Designing a nanobody against a calcium-binding protein from Nostocaceae

A lone lysine stood among the acidic, polar and hydrophobic residues of this binding site, which lay mostly on the strands of a calcium-binding protein from Nostocaceae. The binder was a nanobody of 126 residues. All structures and outcomes described here were model-based predictions, and none was tested by experiment.

Target sequence: MGDDTLNGGAGDDTLSVSAYSNSLVDGGTGNDDLSVYSGYTQVGIVTTLDSTTTNGTITSGNYQISFQNIERLEITGTFNSDSLLGGNGNDSLNGYGGGDTIKGGAGDDTLSVEFSEYSNDNLLIGGDGNDVLTGDSINSISVDTFAYNNYTEGVDTINKFDSSQDLIQVSANGFGGGLIAGSLSQSQFVLGTAATTSDQRFVYDNTTGALYFDLDGSGSGFTQRQLATITGGVSLSASNFTIV

Starting nanobody sequence: QVQLVESGGGLVQAGGSLRLSCAVSGRSVHSLDTGWFRQAPGKEREFVAGIDLFGEKTYVADSAKGRFTISRDNAKNSVYLQMDSLKPEDTALYYCAATRLYSEDILYSEEDYDYWGQGTQVTVSS

A model of the two together, with the target as the first chain:
């Protein structure tokens, strides 16, 4: 738990640092993992990445980790509001408590806010790839929002979705199909395995948890695309969607 | 409740610089999309600059491009507008705005923002 200078060199390395440090990390060549642990009650963590997604910073208050040549991130957040940003690797991002914002990026990511808290909402953005997104405890009063920019982002697994308060957010511009910002119309949602009207856009199979988007509904011009599997036997309805 | 308080306005000579600050309370600044708008006398409020909640994207309106820079400081929970090479046409009431709405694109419309400050006056004399 001190200020470190870590250099992985050649080969696939795993490097570990505390969020409460002014550490310098260079993964070197190969596929390198950076594990960042935080711990008891600190100022929230904020990540940054450059355009290559292999270089960036992780800051907590006055502490800053600077890293380069890191292909995979494993970040354990704080009990405060964290902003966690993954790159192109298969990242593991756990926000813990607080109201967290987490974006997985590309790759098959694991995003979690699995910790009960009051009055703090969370935002989980899987990004491209087949991601595992886990909400907080079902006894929480927080709203977890699972956001999608388009229907081509792979097929996610959503765990611990609370149908009484949690939201699936979709982009009107990215999805198309006549979606309009605001609430999803009841006529645009259907329980079943496929759309039965030309107005339906989201199809939820409540026996499997599969959630689909269908650009033309019952039309024959588009093959529906699975967005996610929502686990746990969740009852989903149009009221669980917000269009942006 | 999210509150935004602007400061740093004032009177400045053309060609000068000002830095506007927006202190955010009630929520962490890194959980918000934030932006700056301005309203000149007799004109509609217009977008000046924006930064997304992840800090990945920034945009400055064409009228201020190359002269203004938006930034934020997570430790101070604040958003800044650095204004250089000021011109008389930059005279306006400047507002900080924020929203919890996530978008891949920078939010340009005032309708996209839920929280607003009261504004700080910038006056540029020739």
């Amino acid at each position: 738990m001190g200020d470190d200078t870590l250099n992985g060199g050649a080969g696939d390395d795993t490097l570990s640092v505390s969020a409460y440090s002014n550490s310098l990390v260079d993964g070197g060549t190969g596929n390198d993992d950076l594990s960042v642990y935080s711990g008891y009650t600190q100022v929230g963590i904020v990540t940054t990445l450059d355009s290559t997604t292999t270089n960036g910073t992780i800051t907590s208050g006055n502490y800053q980790i600077s890293f380069q040549n890191i292909e995979r991130l494993e970040i354990t957040g704080t009990f405060n509001s964290d902003s966690l940003l993954g790159g192109n690797g298969n990242d593991s991002l756990n926000g813990y408590g607080g109201g967290d914002t987490i974006k997985g990026g590309a790759g098959d990511d694991t995003l979690s806010v699995e910790f009960s808290e009051y009055s703090n909402d969370n935002l989980l953005i899987g990004g491209d790839g087949n991601d595992v997104l886990t909400g907080d405890s079902i006894n929480s009063i927080s709203v977890d929002t699972f956001a999608y920019n388009n229907y081509t982002e792979g097929v996610d697994t959503i765990n611990k979705f609370d149908s009484s308060q949690d939201l699936i957010q979709v982009s009107a511009n990215g999805f198309g199909g006549g979606l309009i910002a605001g609430s999803l119309s009841q006529s645009q949602f259907v329980l079943g395995t496929a759309a039965t009207t030309s107005d339906q856009r989201f199809v939820y199979d409540n026996t499997t948890g599969a959630l689909y988007f269908d650009l033309d509904g019952s039309g024959s011009g588009f093959t529906q695309r699975q967005l996610a599997t929502i686990t746990g036997g969740v009852s989903l309805s149009a009221s669980n969607f917000t269009i942006v | 409740q999210v509150q935004l308080v602007e400061s740093g306005g004032g009177l400045v000579q053309a060609g000068g610089s000002l830095r506007l600050s927006c202190a955010v309370s009630g929520r962490s600044v890194h959980s918000l999309d934030t932006g700056w708008f301005r309203q000149a006398p007799g004109k509609e409020r217009e977008f000046v600059a924006g930064i997304d909640l992840f800090g990945e994207k920034t945009y400055v309106a064409d009228s201020a491009k190359g002269r203004f820079t938006i930034s934020r400081d997570n430790a101070k929970n604040s958003v800044y507008l650095q204004m250089d090479s000021l011109k008389p046409e930059d005279t306006a009431l400047y507002y900080c705005a924020a929203t919890r709405l996530y978008s891949e694109d920078i939010l340009y419309s005032e309708e996209d923002y839920d929280y607003w400050g009261q504004g700080t006056q910038v006056t540029v004399s020739s």

Residues were numbered sequentially along each chain, without an antibody numbering scheme. That lysine, the target's Lys103, began in salt bridges with the binder's Glu56 and Glu104. In the binder's CDR1 loop, His30 rested on the target's Val46 and Ser83. In CDR2, Leu53 and Phe54 covered the target's Thr101. In CDR3, Arg100 paired with the target's Asp121, while Tyr102 lay against its Leu123 and Ile125. Each design added mutations to the current lead, initially this starting sequence, and was compared with it.

With G26Q, the current lead was predicted to be roughly matched as a binder. Neither glycine nor glutamine at this CDR1 position made lasting contact with the target, so the added amide apparently had nothing to offer. The mutation was not kept.

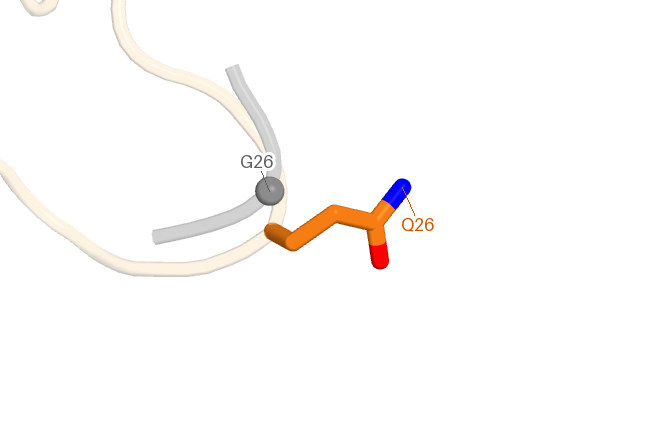
G26Q, with no target residue close enough to draw; close-ups show the old side chain in gray, the new one in orange and target residues in blue. These views use one predicted model apiece and draw its polar contacts as dashes; a bond that most other predictions lack is treated as absent in the text.

With L53G introduced, the predicted affinity fell. The binder's Leu53 had leaned on the target's Thr101, and the glycine variant could not be placed reliably on the target. Glycine removes the side chain and frees the backbone, which may have left CDR2 less well shaped. The leucine stayed.

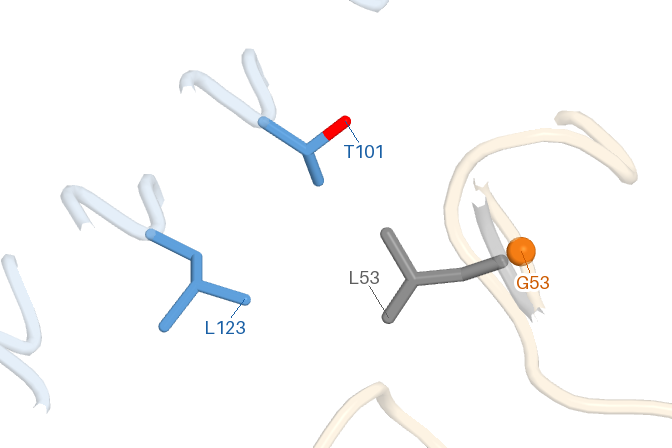
L53G beside the target's Thr101 and Leu123.

With S28T+S31G+R100K, the binder was expected to bind more tightly, and this design became the current lead. Ser28 had only grazed the target's Ser81, whereas Thr28 sat against it and hydrogen-bonded through both side chain and backbone. Ser31 had just brushed the target's Thr101, and Gly31 made a backbone hydrogen bond to it. Lys100 preserved the salt bridge to Asp121.

The binder's unchanged Arg27 also engaged the target, resting on Gly99 and hydrogen-bonding to Thr101 and the backbone of Asp100. Meanwhile, His30 lost its bond to the Ser81 backbone, and Leu53 and Glu56 lost some packing. A better seated CDR1 was a plausible explanation, although no single mutation could be credited.

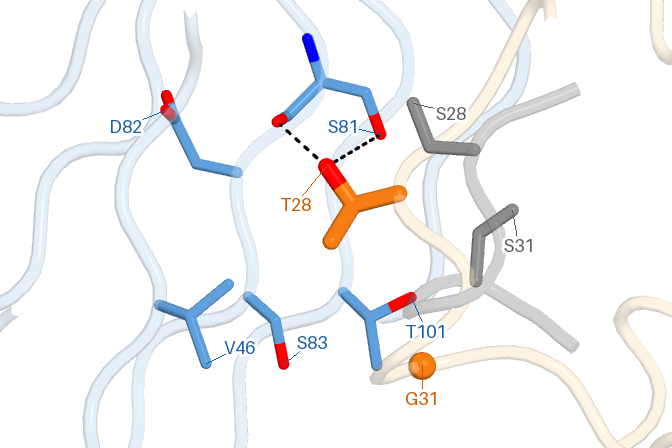
S28T and S31G with the target's Val46, Ser81, Asp82, Ser83 and Thr101.

The T99S variant formed a complex predicted to be tighter than that of the current lead, and replaced it. Neither residue at this CDR3 position touched the target consistently. Elsewhere, the binder's Tyr102 gained a hydrogen bond to Asn149 and Glu104 a salt bridge to Lys103, while Phe54, Lys100 and Glu104 gave up some packing. Removing a methyl group may have let the loop settle differently, an indirect effect at most.

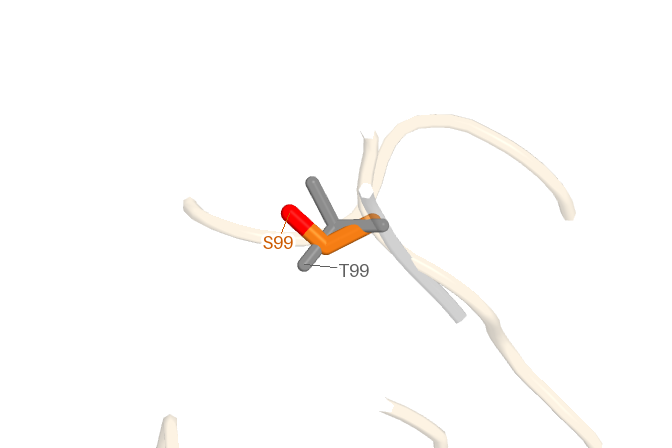
T99S, with no target residue near enough to be shown.

With H30D+D33Y+L101A, the current lead was outperformed in the prediction, and all three mutations were carried forward. The binder's His30 had contacted Val46 and hydrogen-bonded to Ser83, whereas the smaller Asp30 kept only the Val46 contact. Position 33 stayed clear of the target, and Ala101 still reached the target's Val244, as leucine had. The binder's Thr28 and Gly31 picked up hydrogen bonds to Ser83, though Thr28 lost some to Ser81 and Tyr102 lost its bond to Asn149. These exchanges did not clearly explain the gain.

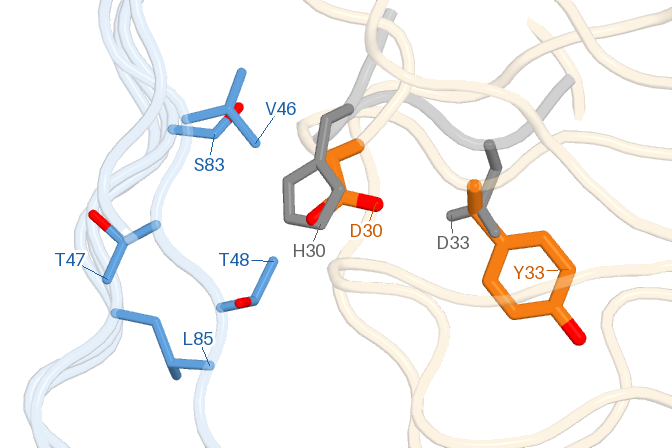
H30D and D33Y with the target's Val46, Thr47, Thr48, Ser83 and Leu85.

With L53D introduced, the computed affinity dropped sharply, and the design was discarded. In the current lead, Leu53 again lay on the target's Thr101, but the aspartate variant had no trustworthy binding position. A carboxylate is costly to strip of water, and probably suited neither the nearby hydrophobic Leu123 and Ile125 nor the target's generally acidic surface.

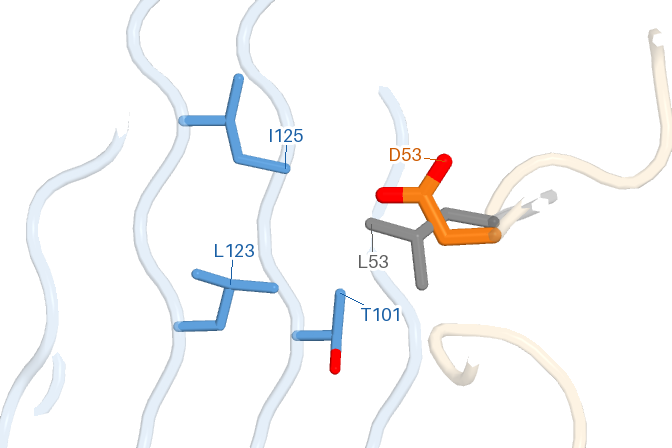
L53D near the target's Thr101, Leu123 and Ile125.

With R27G+F54Y+Y102F, the binder was expected to bind far less tightly, and the current lead stood. Arg27 had been hydrogen-bonding to Thr101 and the backbones of Asp100 and Asp121. Phe54 had covered a patch including Leu85, Thr101 and Lys103, and Tyr102 had lain across Leu123, Ile125, Ala147 and Asn149. No dependable complex emerged. Losing the arginine side chain was an obvious suspect, but adding a hydroxyl to one ring or removing it from the other could also have mattered.

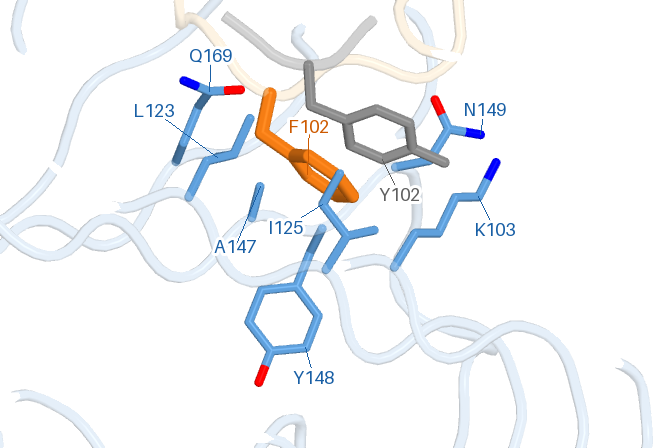
Y102F among the target's Lys103, Leu123, Ile125, Ala147, Asn149 and Gln169.

The T28S+Y102F+E104D variant gave a complex predicted to be much weaker than that of the current lead, and was set aside. Its placement was too uncertain to read contacts from. Each change looked conservative, yet Thr28 lost a methyl group beside the target's Val46 and Ser81, Tyr102 lost its hydroxyl, and Glu104, which had hydrogen-bonded to Asn149, was shortened. Their separate costs remained unknown.

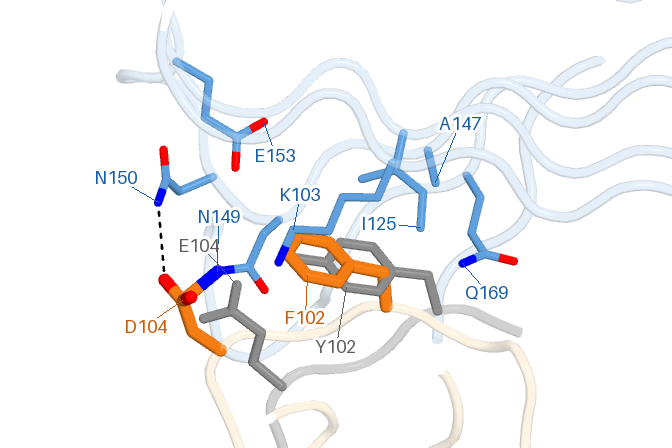
Y102F and E104D with target residues including Lys103, Ile125, Ala147, Asn149 and Gln169.

With F54I+E56D+D105Q, the current lead remained by far the better predicted binder. The binder's Phe54 had offered a broad, flat face to the target, Glu56 had paired with Lys103, and Asp105 had hydrogen-bonded to Asn173. The variant found no convincing position. A branched side chain replacing the ring, a shorter acid, or a longer neutral amide could each have spoiled the fit.

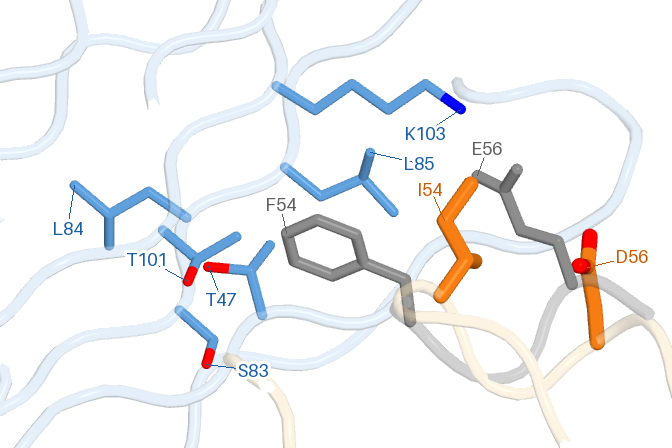
F54I and E56D facing the target's Thr47, Ser83, Leu84, Leu85, Thr101 and Lys103.

With E104A introduced, the predicted affinity fell steeply, so the glutamate was retained. It had rested against the target's Asn149 and hydrogen-bonded to it, and with alanine the complex could no longer be modelled with confidence. Because this mutation came alone, it tied the loss to that side chain. Its reach and carboxylate probably helped hold CDR3 on the target.

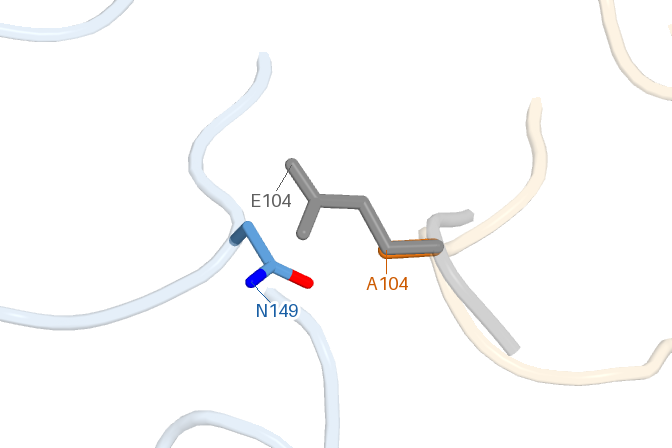
E104A next to the target's Asn149.

With D30E+G31S+D105E, the binder was expected to bind much less tightly, and the design was dropped. Asp30 had touched the target's Val46, the Gly31 backbone had hydrogen-bonded to Ser83 and Thr101, and Asp105 had engaged Asn173. No reliable arrangement replaced these contacts. Every mutation enlarged a residue already close to the target, so crowding was possible, though it could not be assigned to one position.

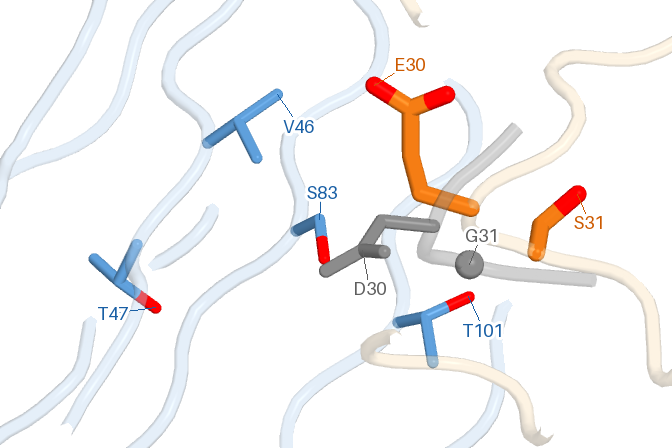
D30E and G31S beside the target's Val46, Thr47, Ser83 and Thr101.

The D30I variant formed a complex predicted to be far weaker than that of the current lead, and was not kept. Locally it looked reasonable, since isoleucine touched Ser83 as well as Val46, and Glu104 regained its salt bridge to Lys103. However, the binder's Arg27 lost its contact with Gly99 and its bonds to the Asp100 and Asp121 backbones. The branched hydrophobic group may have shifted CDR1, trading the arginine's hold for a little extra packing.

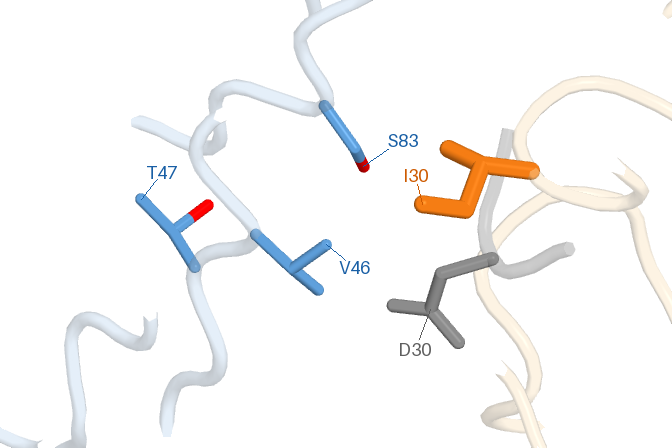
D30I with the target's Val46, Thr47 and Ser83.

With L53N, the current lead was predicted to be outperformed, and this design took its place. Asparagine gave up leucine's contact with the target's Thr101 and only skimmed Leu123. In CDR1, Thr28 recovered hydrogen bonds to Ser81 and Asp30 gained one to Ser83, while Thr28 left Val46 and both Thr28 and Gly31 lost their bonds to Ser83. Considered alongside glycine and aspartate, the result suggested that position 53 benefited from a medium-sized, uncharged side chain, perhaps more for shaping the loops than for gripping the target.

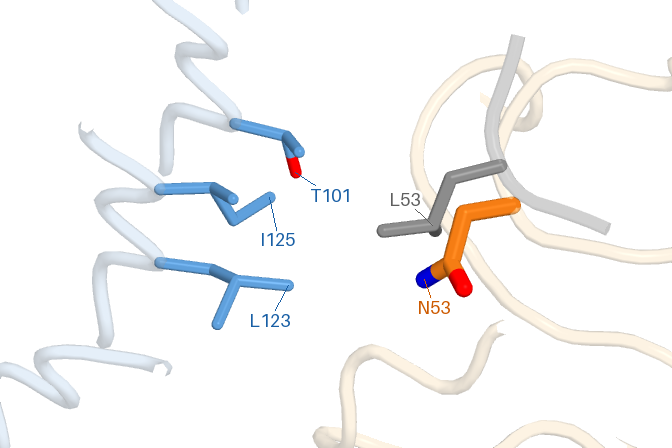
L53N near the target's Thr101, Leu123 and Ile125.

With R27D introduced, the modelled affinity dropped greatly, and the arginine stayed. It had donated hydrogen bonds to the target's Thr101 and to the backbones of Asp100 and Asp121, whereas the aspartate variant had no well-defined position on the target. A short carboxylate cannot donate those bonds, and was probably repelled by the acidic neighbourhood too.

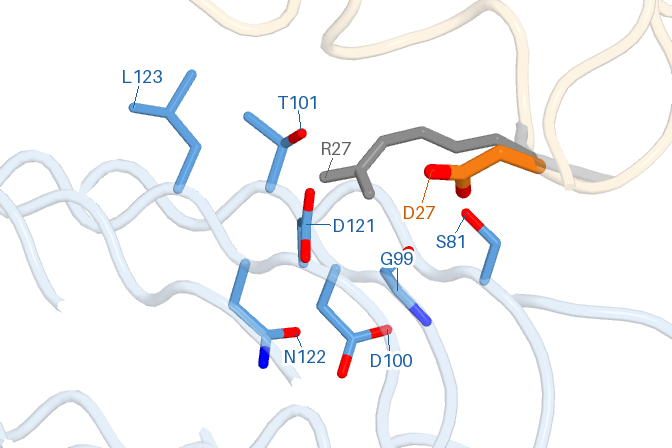
R27D facing target residues including Gly99, Asp100, Thr101 and Asp121.

With D30E+F54Y+Y102G, the binder was expected to bind far less tightly, leaving the current lead in place. Asp30 had hydrogen-bonded to the target's Ser83, and Phe54 had covered Leu85, Thr101, Lys103 and Ile125. Tyr102 had lain on Leu123, Ile125 and Ala147 while hydrogen-bonding to Lys103. The variant yielded no credible complex. Removing the tyrosine ring probably sacrificed substantial packing, although the other two mutations had also appeared in earlier weakened designs.

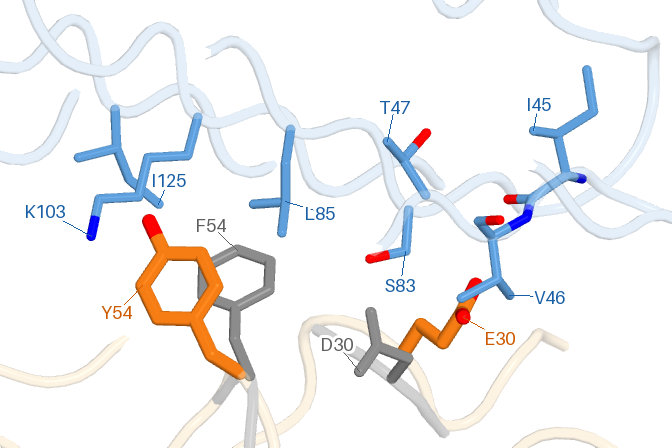
F54Y and D30E with target residues including Val46, Ser83, Leu85, Lys103 and Ile125.

The R27W+D30N+F54L variant gave a complex predicted to be much weaker than that of the current lead, and was abandoned. Its orientation on the target was unresolved. Tryptophan lacked the charge and multiple donors that Arg27 had directed toward Asp100 and Asp121, asparagine neutralised the group beside Ser83, and leucine offered less surface than Phe54. Any of these might have contributed.

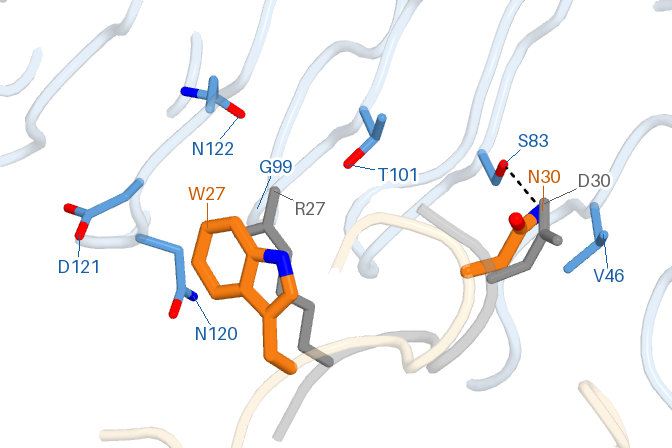
R27W and D30N with target residues including Val46, Ser83, Gly99, Thr101 and Asp121.

With R27K, the current lead was still the better predicted binder, and was retained. Lysine preserved the positive charge and hydrogen-bonded to the target's backbone at Gly99 and Asp121, but it missed the bonds to Asp100 and Thr101 and the packing on Gly99. Its loss was less severe than aspartate's, suggesting that charge helped but that arginine's broad guanidinium group supplied something more.

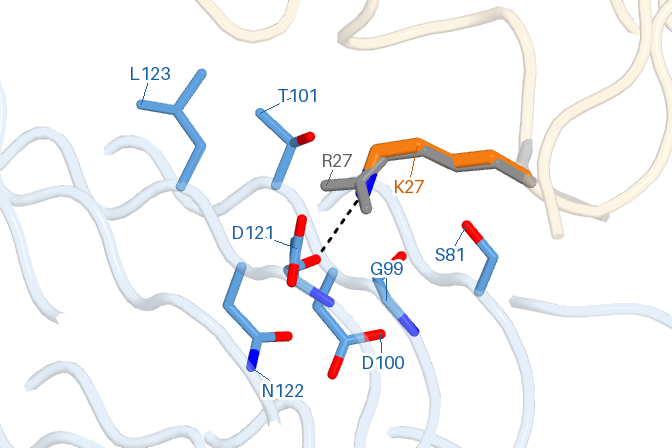
R27K beside target residues including Gly99, Asp100, Thr101 and Asp121.

The best design overall carried S28T+H30D+S31G+D33Y+L53N+T99S+R100K+L101A. It was predicted to bind far better than the starting nanobody, and its interface was modelled with confidence.

Final nanobody sequence: QVQLVESGGGLVQAGGSLRLSCAVSGRTVDGLYTGWFRQAPGKEREFVAGIDNFGEKTYVADSAKGRFTISRDNAKNSVYLQMDSLKPEDTALYYCAASKAYSEDILYSEEDYDYWGQGTQVTVSS

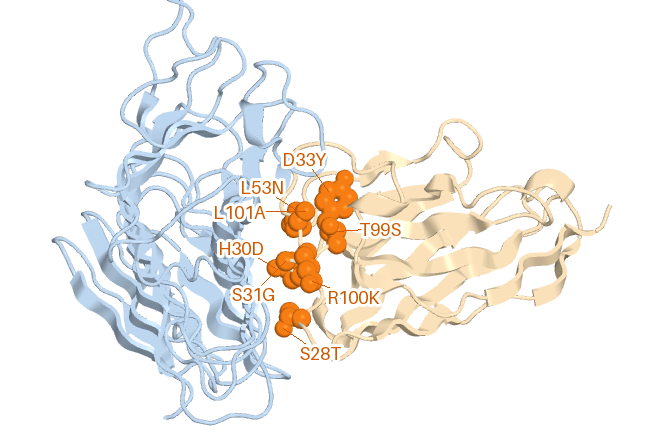
The final complex, with the target in pale blue, the binder in pale orange and side chains that differ from the start as orange spheres.

For this target, the predictions favored positive binder residues near Asp100 and Asp121: arginine at position 27 for backbone hydrogen bonds, and lysine or arginine at 100 for the salt bridge. They favored a compact CDR1, with Thr28 on the target's Ser81, Asp30 against its Val46 and Ser83, and glycine at 31. The binder's Phe54 and Tyr102 supplied aromatic surfaces over the strands around Leu85, Lys103, Leu123 and Ile125, while Glu104 and Asp105 offered carboxylates to Asn149 and Asn173. Away from the main contacts, Asn53 and Ser99 each helped.

Single mutations argued against aspartate or lysine at binder position 27, isoleucine at 30, glycine or aspartate at 53, and alanine at 104. Evidence for positions 28, 31, 54, 100, 102 and 105 was less direct, since they changed only in combinations. Even so, every design that altered either aromatic residue was predicted to bind far more weakly, which favored leaving both rings as they were.